Mutations at the interface of a nanobody designed against LpqN

The target was the lipoprotein LpqN from Mycobacteriaceae.

Target sequence: MDDPKAPAVKIPVPAGWSTVDKDKLPDYAFEALVYGAPEFAADPPNVVALWSKLSGQVDPRKILELAPGELRNLPNYVPTNAGEAGTLGGHPSYTLGGTFVRGGATRSIAQTTIEVPAPDGLYVLQLNFDGPVAASQVLAAATDEIDRGTTITDPSSS

Starting nanobody, numbered sequentially along the chain: QVQLQESGGGLVQAGGSLRLSCAASGRTDTISAMGWFRQAPGKEREFVAAIRLFLGITKYVDSVKGRFTISRDNSKNTVYLEMNSLKPEDTAVYYCGAARYPGGLEFKEDEVDYWGQGTQVTVSS

Backbone model:
């Protein structure tokens, strides 16, 4: 998203991953990555990075507490971890992951949610990691590298 | 199981406004996104607008940007489509859809788990 009031976010690109062209992204996504291994060519593991400016429907003090509900409500969701509070780019974050069933197939999914204050309001960044369950270790490694290496620049800090 | 009830359709002159509502009942705790599709006579159903219920992230087809606004009231399990500056080409049956999985980059028709029965919107010239 090329909103000058939004925080600037730079996501590392792990080995074997590549960026999706920006003209192929919807407005609410500012980045997407795909894993290029041939064994996954029909259903590549992917990362989609989203921004949302907070609406009035969610208590801003509860964002990281409530965000995991999007994953935990998936069909047949089975957590692979308990979830973990942390920081990403110097901002509070929460990461969780698991598997769920879609169209009769088991998928691996993870989500990191980050709260980023800005002069015009509170932004929420979500990194959504998704792929076939056979790619679960590739996705876990990418989640770890991206969560550690993502940088966030507040537009008001200049 | 989730049931969706649309309301608010009708006949309006070009340039006018309508507000569609879609109320969800049943297992509404299992849905992550709701949205609107429309189908004009003799045409395929097309995406109009969607909203992710938790964070309020919205998406619109280009032809309605700036004229239509999707919103939600989670306390009523209801989404609204405010349609302004209506044109004759907006004439269609408008369908509410709800999805358990919000999708990766898109709110696609094949990701919709529950559909409403539709409400007719007719925009006269």
């Amino acid at each position: 998203m090329d909103d000058p009031k939004a925080p600037a976010v730079k996501i590392p690109v792990p080995a074997g991953w590549s960026t999706v062209d920006k003209d192929k992204l919807p407005d609410y996504a500012f980045e997407a990555l795909v894993y290029g291994a041939p064994e996954f060519a029909a259903d590549p593991p992917n990362v989609v990075a989203l921004w949302s400016k907070l609406s009035g429907q969610v208590d801003p003090r509860k964002i990281l507490e409530l965000a995991p509900g999007e994953l935990r409500n998936l069909p047949n969701y089975v957590p692979t971890n308990a979830g973990e509070a942390g920081t990403l780019g110097g901002h509070p974050s929460y990461t969780l992951g698991g598997t769920f069933v879609r169209g009769g197939a088991t998928r691996s999914i993870a989500q990191t949610t980050i709260e980023v204050p800005a002069p015009d309001g509170l932004y929420v960044l979500q990194l959504n990691f998704d792929g076939p369950v056979a790619a679960s270790q590739v996705l876990a490694a990418a989640t770890d590298e991206i969560d550690r290496g993502t940088t966030i620049t507040d537009p008001s800090s200049s | 199981q989730v049931q969706l009830q649309e309301s608010g359709g009708g006949l309006v002159q070009a340039g006018g406004s309508l507000r569609l509502s879609c109320a969800a009942s049943g297992r509404t705790d299992t849905i992550s996104a709701m949205g609107w599709f429309r189908q004009a006579p003799g045409k395929e159903r097309e995406f109009v607008a969607a909203i992710r219920l938790f964070l309020g992230i919205t998406k619109y087809v280009d032809s309605v940007k700036g004229r239509f606004t999707i919103s939600r009231d989670n306390s009523k399990n209801t989404v609204y489509l405010e349609m302004n500056s209506l044109k004759p080409e907006d004439t269609a049956v408008y369908y509410c859809g709800a999805a358990r999985y919000p999708g990766g980059l898109e709110f696609k028709e094949d990701e919709v788990d529950y559909w409403g029965q539709g409400t007719q919107v007719t925009v006269s010239s």

All structures and outcomes described here were computed by a model, and none was measured in an experiment.

1. The first candidate carried two binder mutations, D to R at position 29 in CDR1 and L to K at position 55 in CDR2. In the parent, D29 made a backbone hydrogen bond with target N73, while L55 made one with target S52 and rested against V124 and Q126. The result was a large predicted loss. The model could not place the candidate reliably. Burying a charge beside target V124 may have been costly, although the two mutations could not be separated.

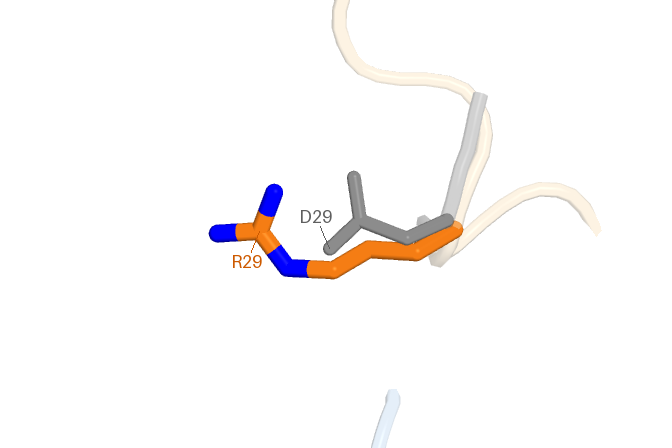
D to R at position 29, overlaid on the parent's pose, with the old side chain gray and the new one orange; target residues, otherwise blue, are too distant to appear. Dashes in these pictures mark polar contacts in a single prediction; only those that persist from model to model count as bonds in the text.

2. The next mutations were L to D at position 55 and Y to L at position 101 in CDR3. L55 lay against target V124 and Q126, and Y101 against target L74, F100 and R102. Predicted affinity decreased, and no dependable pose emerged. Either a carboxylate in a partly nonpolar site or the removal of an aromatic ring could have been responsible.

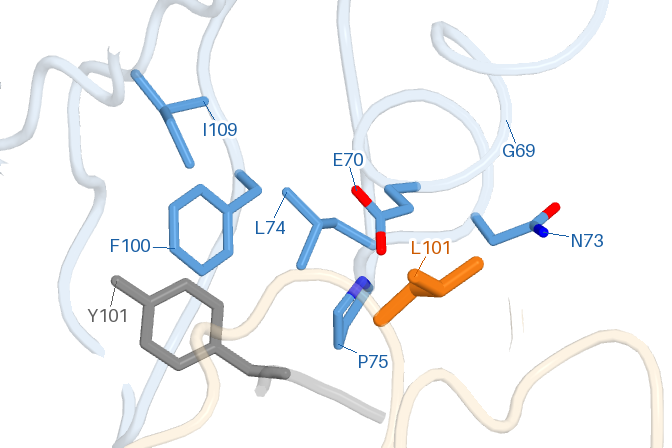
Y to L at position 101, overlaid on the parent's pose near target L74, P75, F100 and I109.

3. L to Y at position 105 altered a CDR3 residue that contacted target P26 and V48 and formed a backbone hydrogen bond with Y28. The mutation was predicted to be neutral, and the parent was retained. Y105 kept the backbone bond, leaned on target Y28 and L50, and hydrogen-bonded to N128, apparently exchanging one set of contacts for another of similar value.

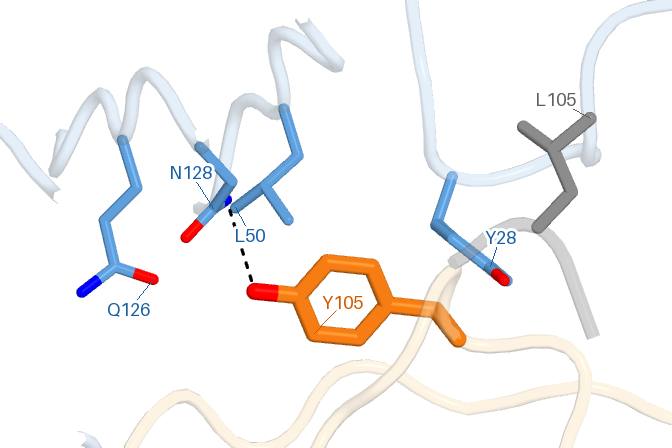
L to Y at position 105, with the parent overlaid on the new pose, beside target Y28, L50, Q126 and N128.

4. L to R at position 55 replaced, on its own, the leucine next to target S52, V124 and Q126. By the model, this candidate was far less likely to bind, and its placement was uncertain. Together with the lysine and aspartate candidates, it suggested that this site suited a compact hydrophobic side chain better than a charged one.

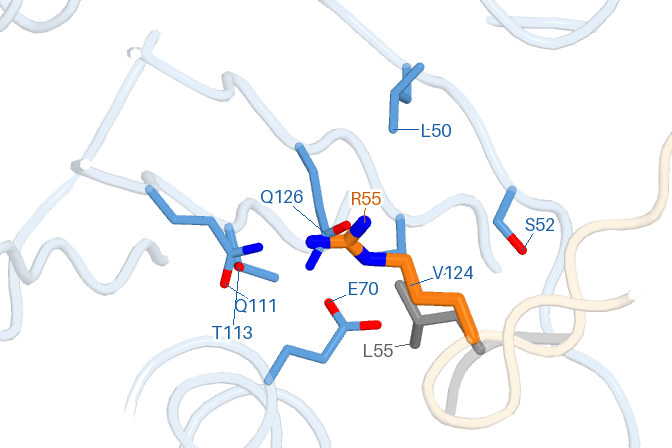
L to R at position 55, overlaid on the parent's pose among target S52, E70, V124 and Q126.

5. F to Y at position 54 added a hydroxyl to a CDR2 ring nestled among target V58, L66, A67 and E70. This was predicted to be deleterious. No trustworthy contacts could be assigned, but in such largely nonpolar surroundings the hydroxyl may have lost its water without finding a hydrogen-bond partner.

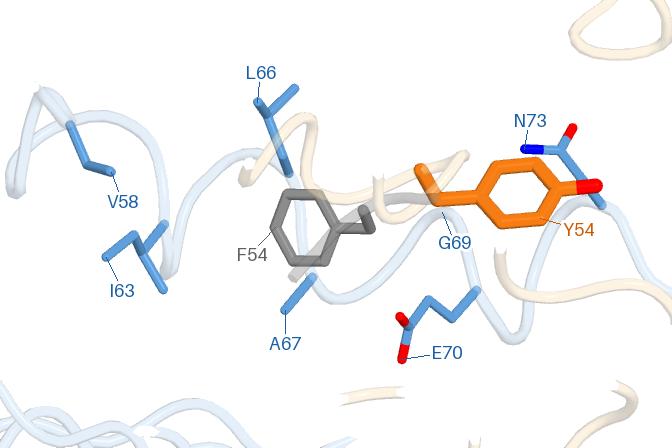
F to Y at position 54, with target V58, I63, L66, A67 and E70.

6. F to K at position 54 was combined with I to V at position 57, also in CDR2. F54 occupied the patch around target L66 and A67, and I57 touched target Y28, L50 and S52. The pair gave a predicted loss, with no well-defined binding mode. Both mutations plausibly weakened hydrophobic packing, one by replacing a ring with a charged chain and the other by removing a carbon.

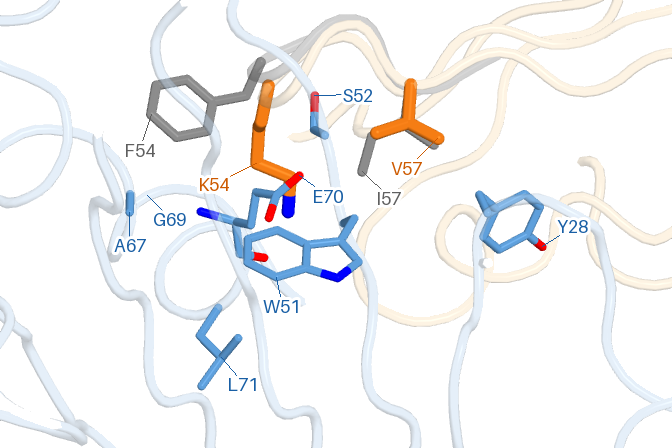
F to K at position 54 and I to V at position 57, overlaid on the parent's pose near target Y28, S52, A67 and E70.

7. G to A at position 104 added a methyl group to a CDR3 residue that only grazed target Y28 and V48. Predicted affinity was essentially unchanged, so the mutation was not kept. A104 made only faint contact with target Y28, and binder E106 lost its backbone hydrogen bond to that residue. The loop seemed to tolerate a small side chain without profiting from it.

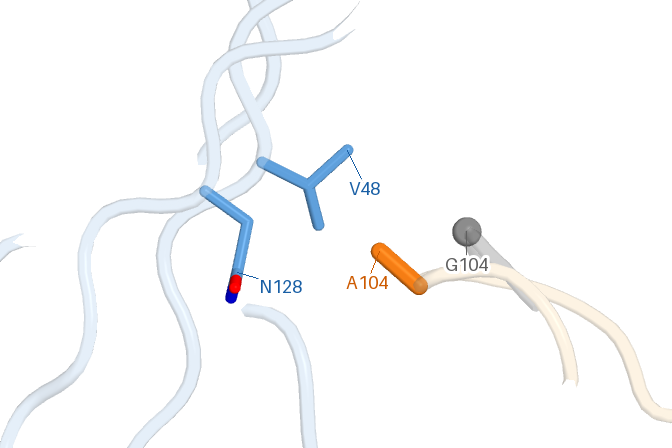
G to A at position 104, with target V48 and N128.

8. G to R at position 104 was paired with L to Y at position 105, replacing the glycine near target Y28 and the leucine against target P26 and V48. The model judged this candidate less likely to bind and gave it no reliable pose. Because Y105 alone had been neutral, the arginine was implicated, by itself or in combination. Its charge may have been poorly accommodated near target V48.

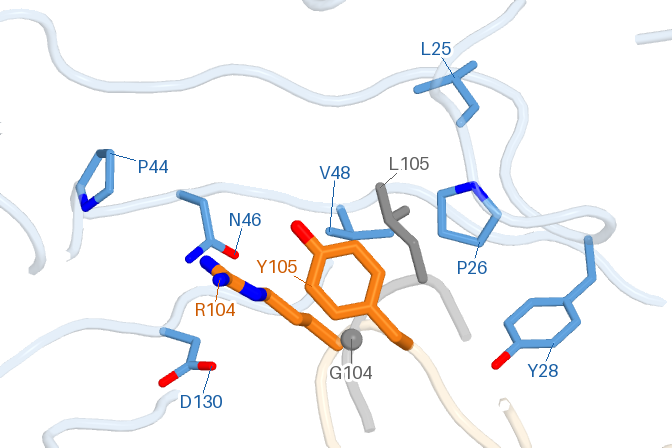
G to R at position 104 and L to Y at position 105, with target P26, Y28, N46, V48 and D130.

9. S to N at position 32 lengthened a CDR1 side chain that scarcely reached target E70. Predicted affinity increased, and the candidate became the parent. N32 lay against target E70 and N73, hydrogen-bonding to the backbone of the former and also to the latter. The reach of the amide probably outweighed the loss of the backbone bond between binder E106 and target Y28.

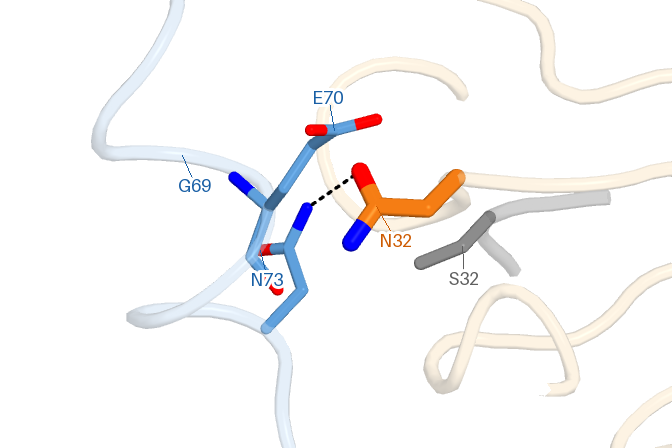
S to N at position 32, with target G69, E70 and N73.

10. L to W at position 55 and I to W at position 57 were introduced together. In the parent, L55 contacted target S52, V124 and Q126, and I57 contacted target Y28 and L50. The combination was predicted to be strongly deleterious. The complex could not be modelled with confidence, perhaps because one or both indole rings were too large for the space beneath CDR2.

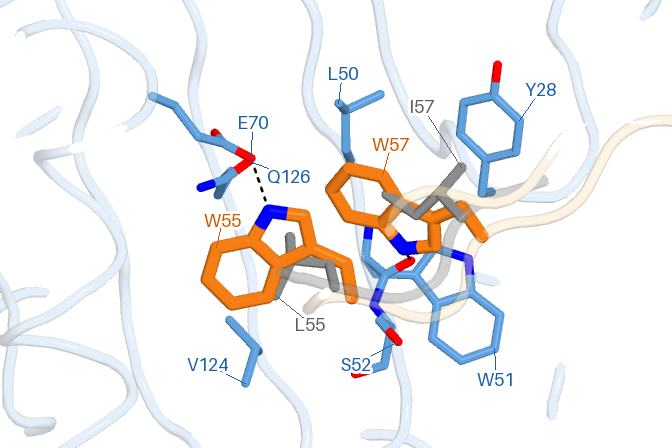
L to W at position 55 and I to W at position 57, with target Y28, L50, S52, V124 and Q126.

11. This candidate carried L to W at position 105 and D to E at position 110, both in CDR3. L105 rested on target P26 and Y28, with a backbone hydrogen bond to Y28, whereas D110 had no persistent target contact. A predicted gain followed, and both mutations were carried forward. W105 kept the backbone bond but showed no steady packing, and E110 remained unengaged. Binder Y101 switched its hydrogen bond from target R102 to D130. These contacts did not clearly explain the gain, and neither mutation could be credited alone.

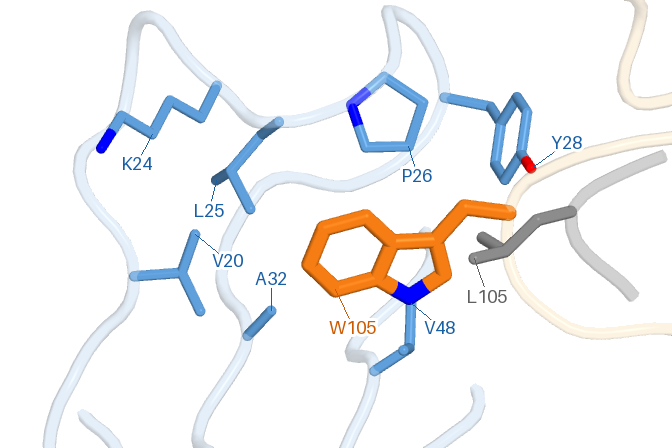
L to W at position 105, with target V20, P26, Y28, A32 and V48.

12. P to V at position 102 removed a CDR3 proline that sat against target L74. Predicted affinity decreased. V102 made no lasting target contact, and although binder Y101 regained its hydrogen bond to target R102, binder K108 came close to that same positive residue. The proline may have both supplied packing and held the loop in a shape that kept these like charges apart.

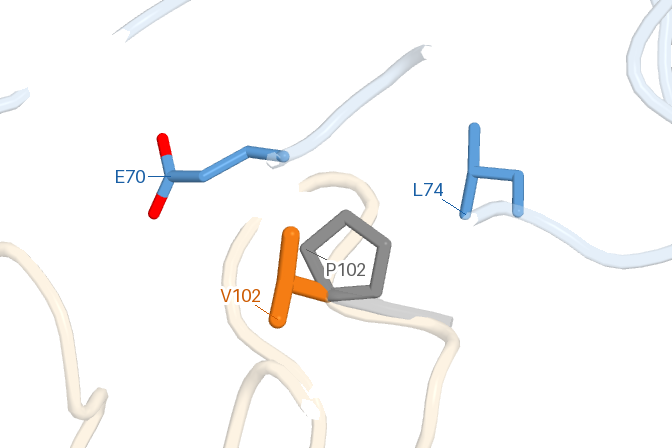
P to V at position 102, with target E70 and L74.

13. R to Y at position 52 changed a CDR2 residue that had formed a salt bridge with target E70 in the starting design, but only brushed target L50, E70, Q126 and N128 in the parent. The predicted loss was large, and no credible pose was found. Such light contacts did not account for the size of the effect. The arginine may still have offset the charge of E70, or the rigid ring may have fitted poorly.

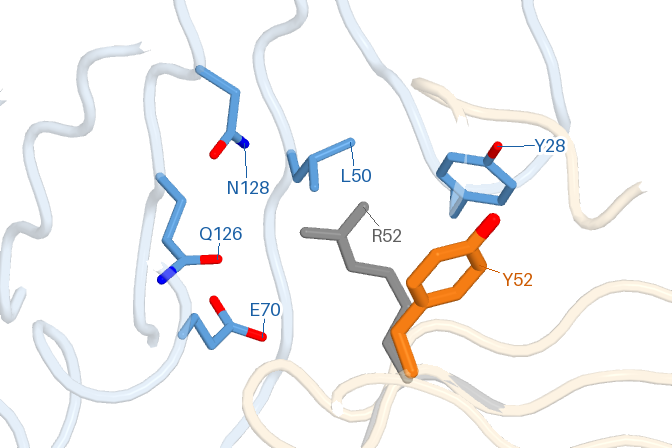
R to Y at position 52, overlaid on the parent's pose among target L50, E70, Q126 and N128.

14. T to S at position 30 in CDR1 accompanied G to W at position 104. Both old residues made only marginal contact, T30 with target N73 and G104 with target Y28. The candidate was more likely to bind, by the model, and replaced the parent. S30 remained peripheral, while W104 covered target V48, L50 and N128 and made a backbone hydrogen bond with Y28. Binder W105 gave up its own bond to Y28 and instead contacted and hydrogen-bonded to target N46. Filling unused space with an uncharged ring was the likelier explanation, although W104 was not tested alone.

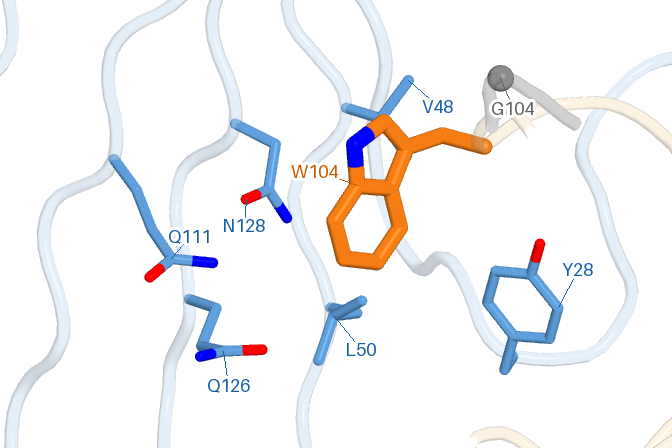
G to W at position 104, with target Y28, V48, L50 and N128.

15. I to P at position 57 replaced the isoleucine lying against target Y28, L50 and S52. The mutation was predicted to be beneficial and was retained. P57 still touched Y28 and L50, and the surrounding contacts shifted. Binder R52 recovered its salt bridge with target E70, binder L55 reached target L54, and framework Y60 gained a backbone hydrogen bond with target D27. In exchange, binder F54 left target V58, and binder L55 and R72 lost their backbone bonds with target S52 and Q57, respectively. Proline may therefore have helped by reseating CDR2.

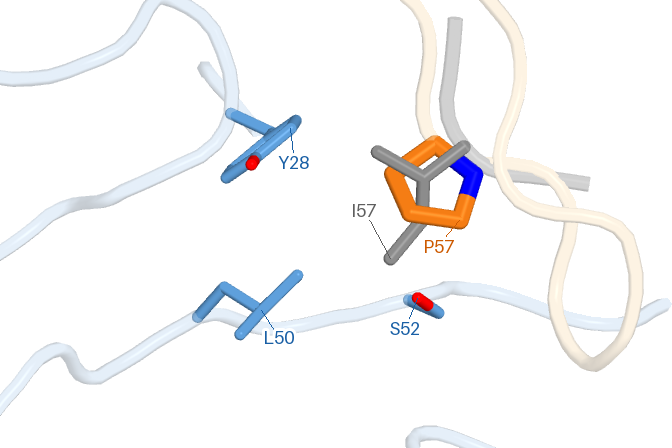
I to P at position 57, with target Y28, L50 and S52.

16. N to D at position 32 was combined with L to Y at position 55. N32 hydrogen-bonded to the backbone of target E70, and L55 fitted among target S52, L54, V124 and Q126. Predicted affinity decreased sharply, leaving the pose unresolved. Aspartate would have removed a hydrogen-bond donor and placed a negative charge beside E70, while tyrosine may have crowded the leucine site. Their separate contributions were unknown.

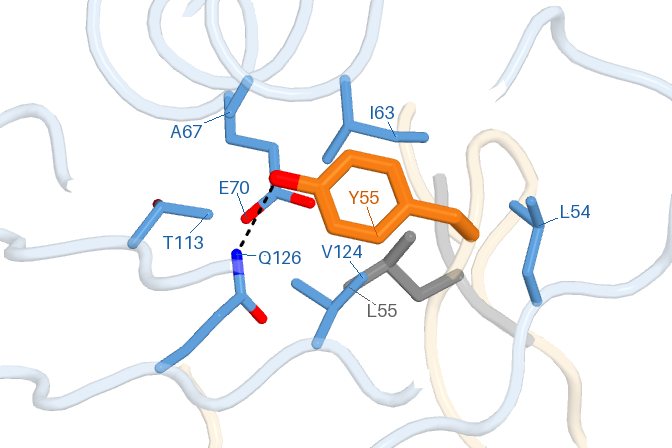
L to Y at position 55, with target L54, I63, A67, V124 and Q126.

17. S to I at position 30 enlarged a residue that only skimmed target N73. The predicted effect was neutral, and the parent was kept. I30 made equally little contact, suggesting that this position lay at a tolerant edge of the interface.

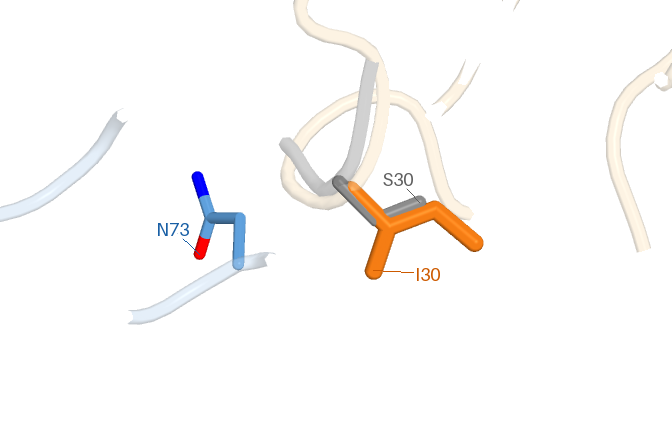
S to I at position 30, with target N73.

The best design overall was candidate 15, which represented a large predicted gain over the start and had a confidently modelled interface. It differed from the starting nanobody in carrying S30, N32, P57, W104, W105 and E110.

Final sequence: QVQLQESGGGLVQAGGSLRLSCAASGRTDSINAMGWFRQAPGKEREFVAAIRLFLGPTKYVDSVKGRFTISRDNSKNTVYLEMNSLKPEDTAVYYCGAARYPGWWEFKEEEVDYWGQGTQVTVSS

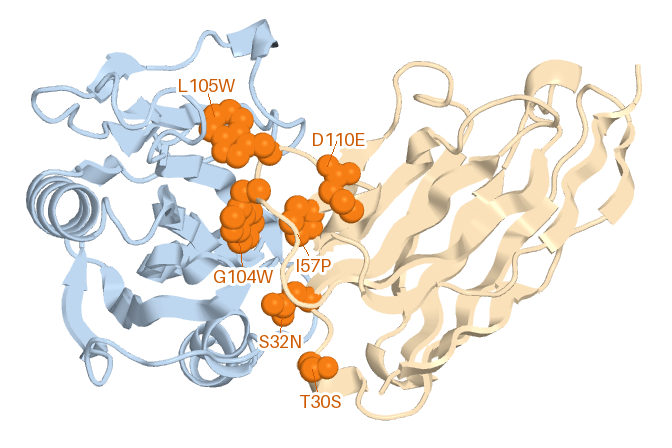
The whole final complex, with the target pale blue, the binder pale orange and the side chains that differ from the start as orange spheres.

Taken together, the predictions favored a binder with large aromatic side chains in CDR3. In the final model, W104 covered target Y28, V48, L50, E70 and N128, and W105 spread across target V20, P26, A32, V34, N46 and V48, although each tryptophan had arrived with a second mutation. Binder Y101 met target L74 and F100, R100 met target P75, and E111 met target R102. Proline was preferred to valine at binder position 102.

In CDR2, the predictions favored close fit over added bulk: phenylalanine at position 54 against target I63, L66 and A67, leucine at 55 against target L54, V124 and Q126, and proline at 57 against target Y28 and L50. Polar recognition centered on target E70, which paired with a positive arginine at binder position 52 and accepted a backbone hydrogen bond from a neutral amide at 32. The framework added K59 against target Y28, and Y60 and K65 at target D27.

The predictions argued against a hydroxyl on binder F54 and against tyrosine in place of R52. Candidates with a charged or bulky aromatic residue at position 55 all fared worse, as did those with a charge at 32, 54 or 104, though most of this evidence came from paired mutations.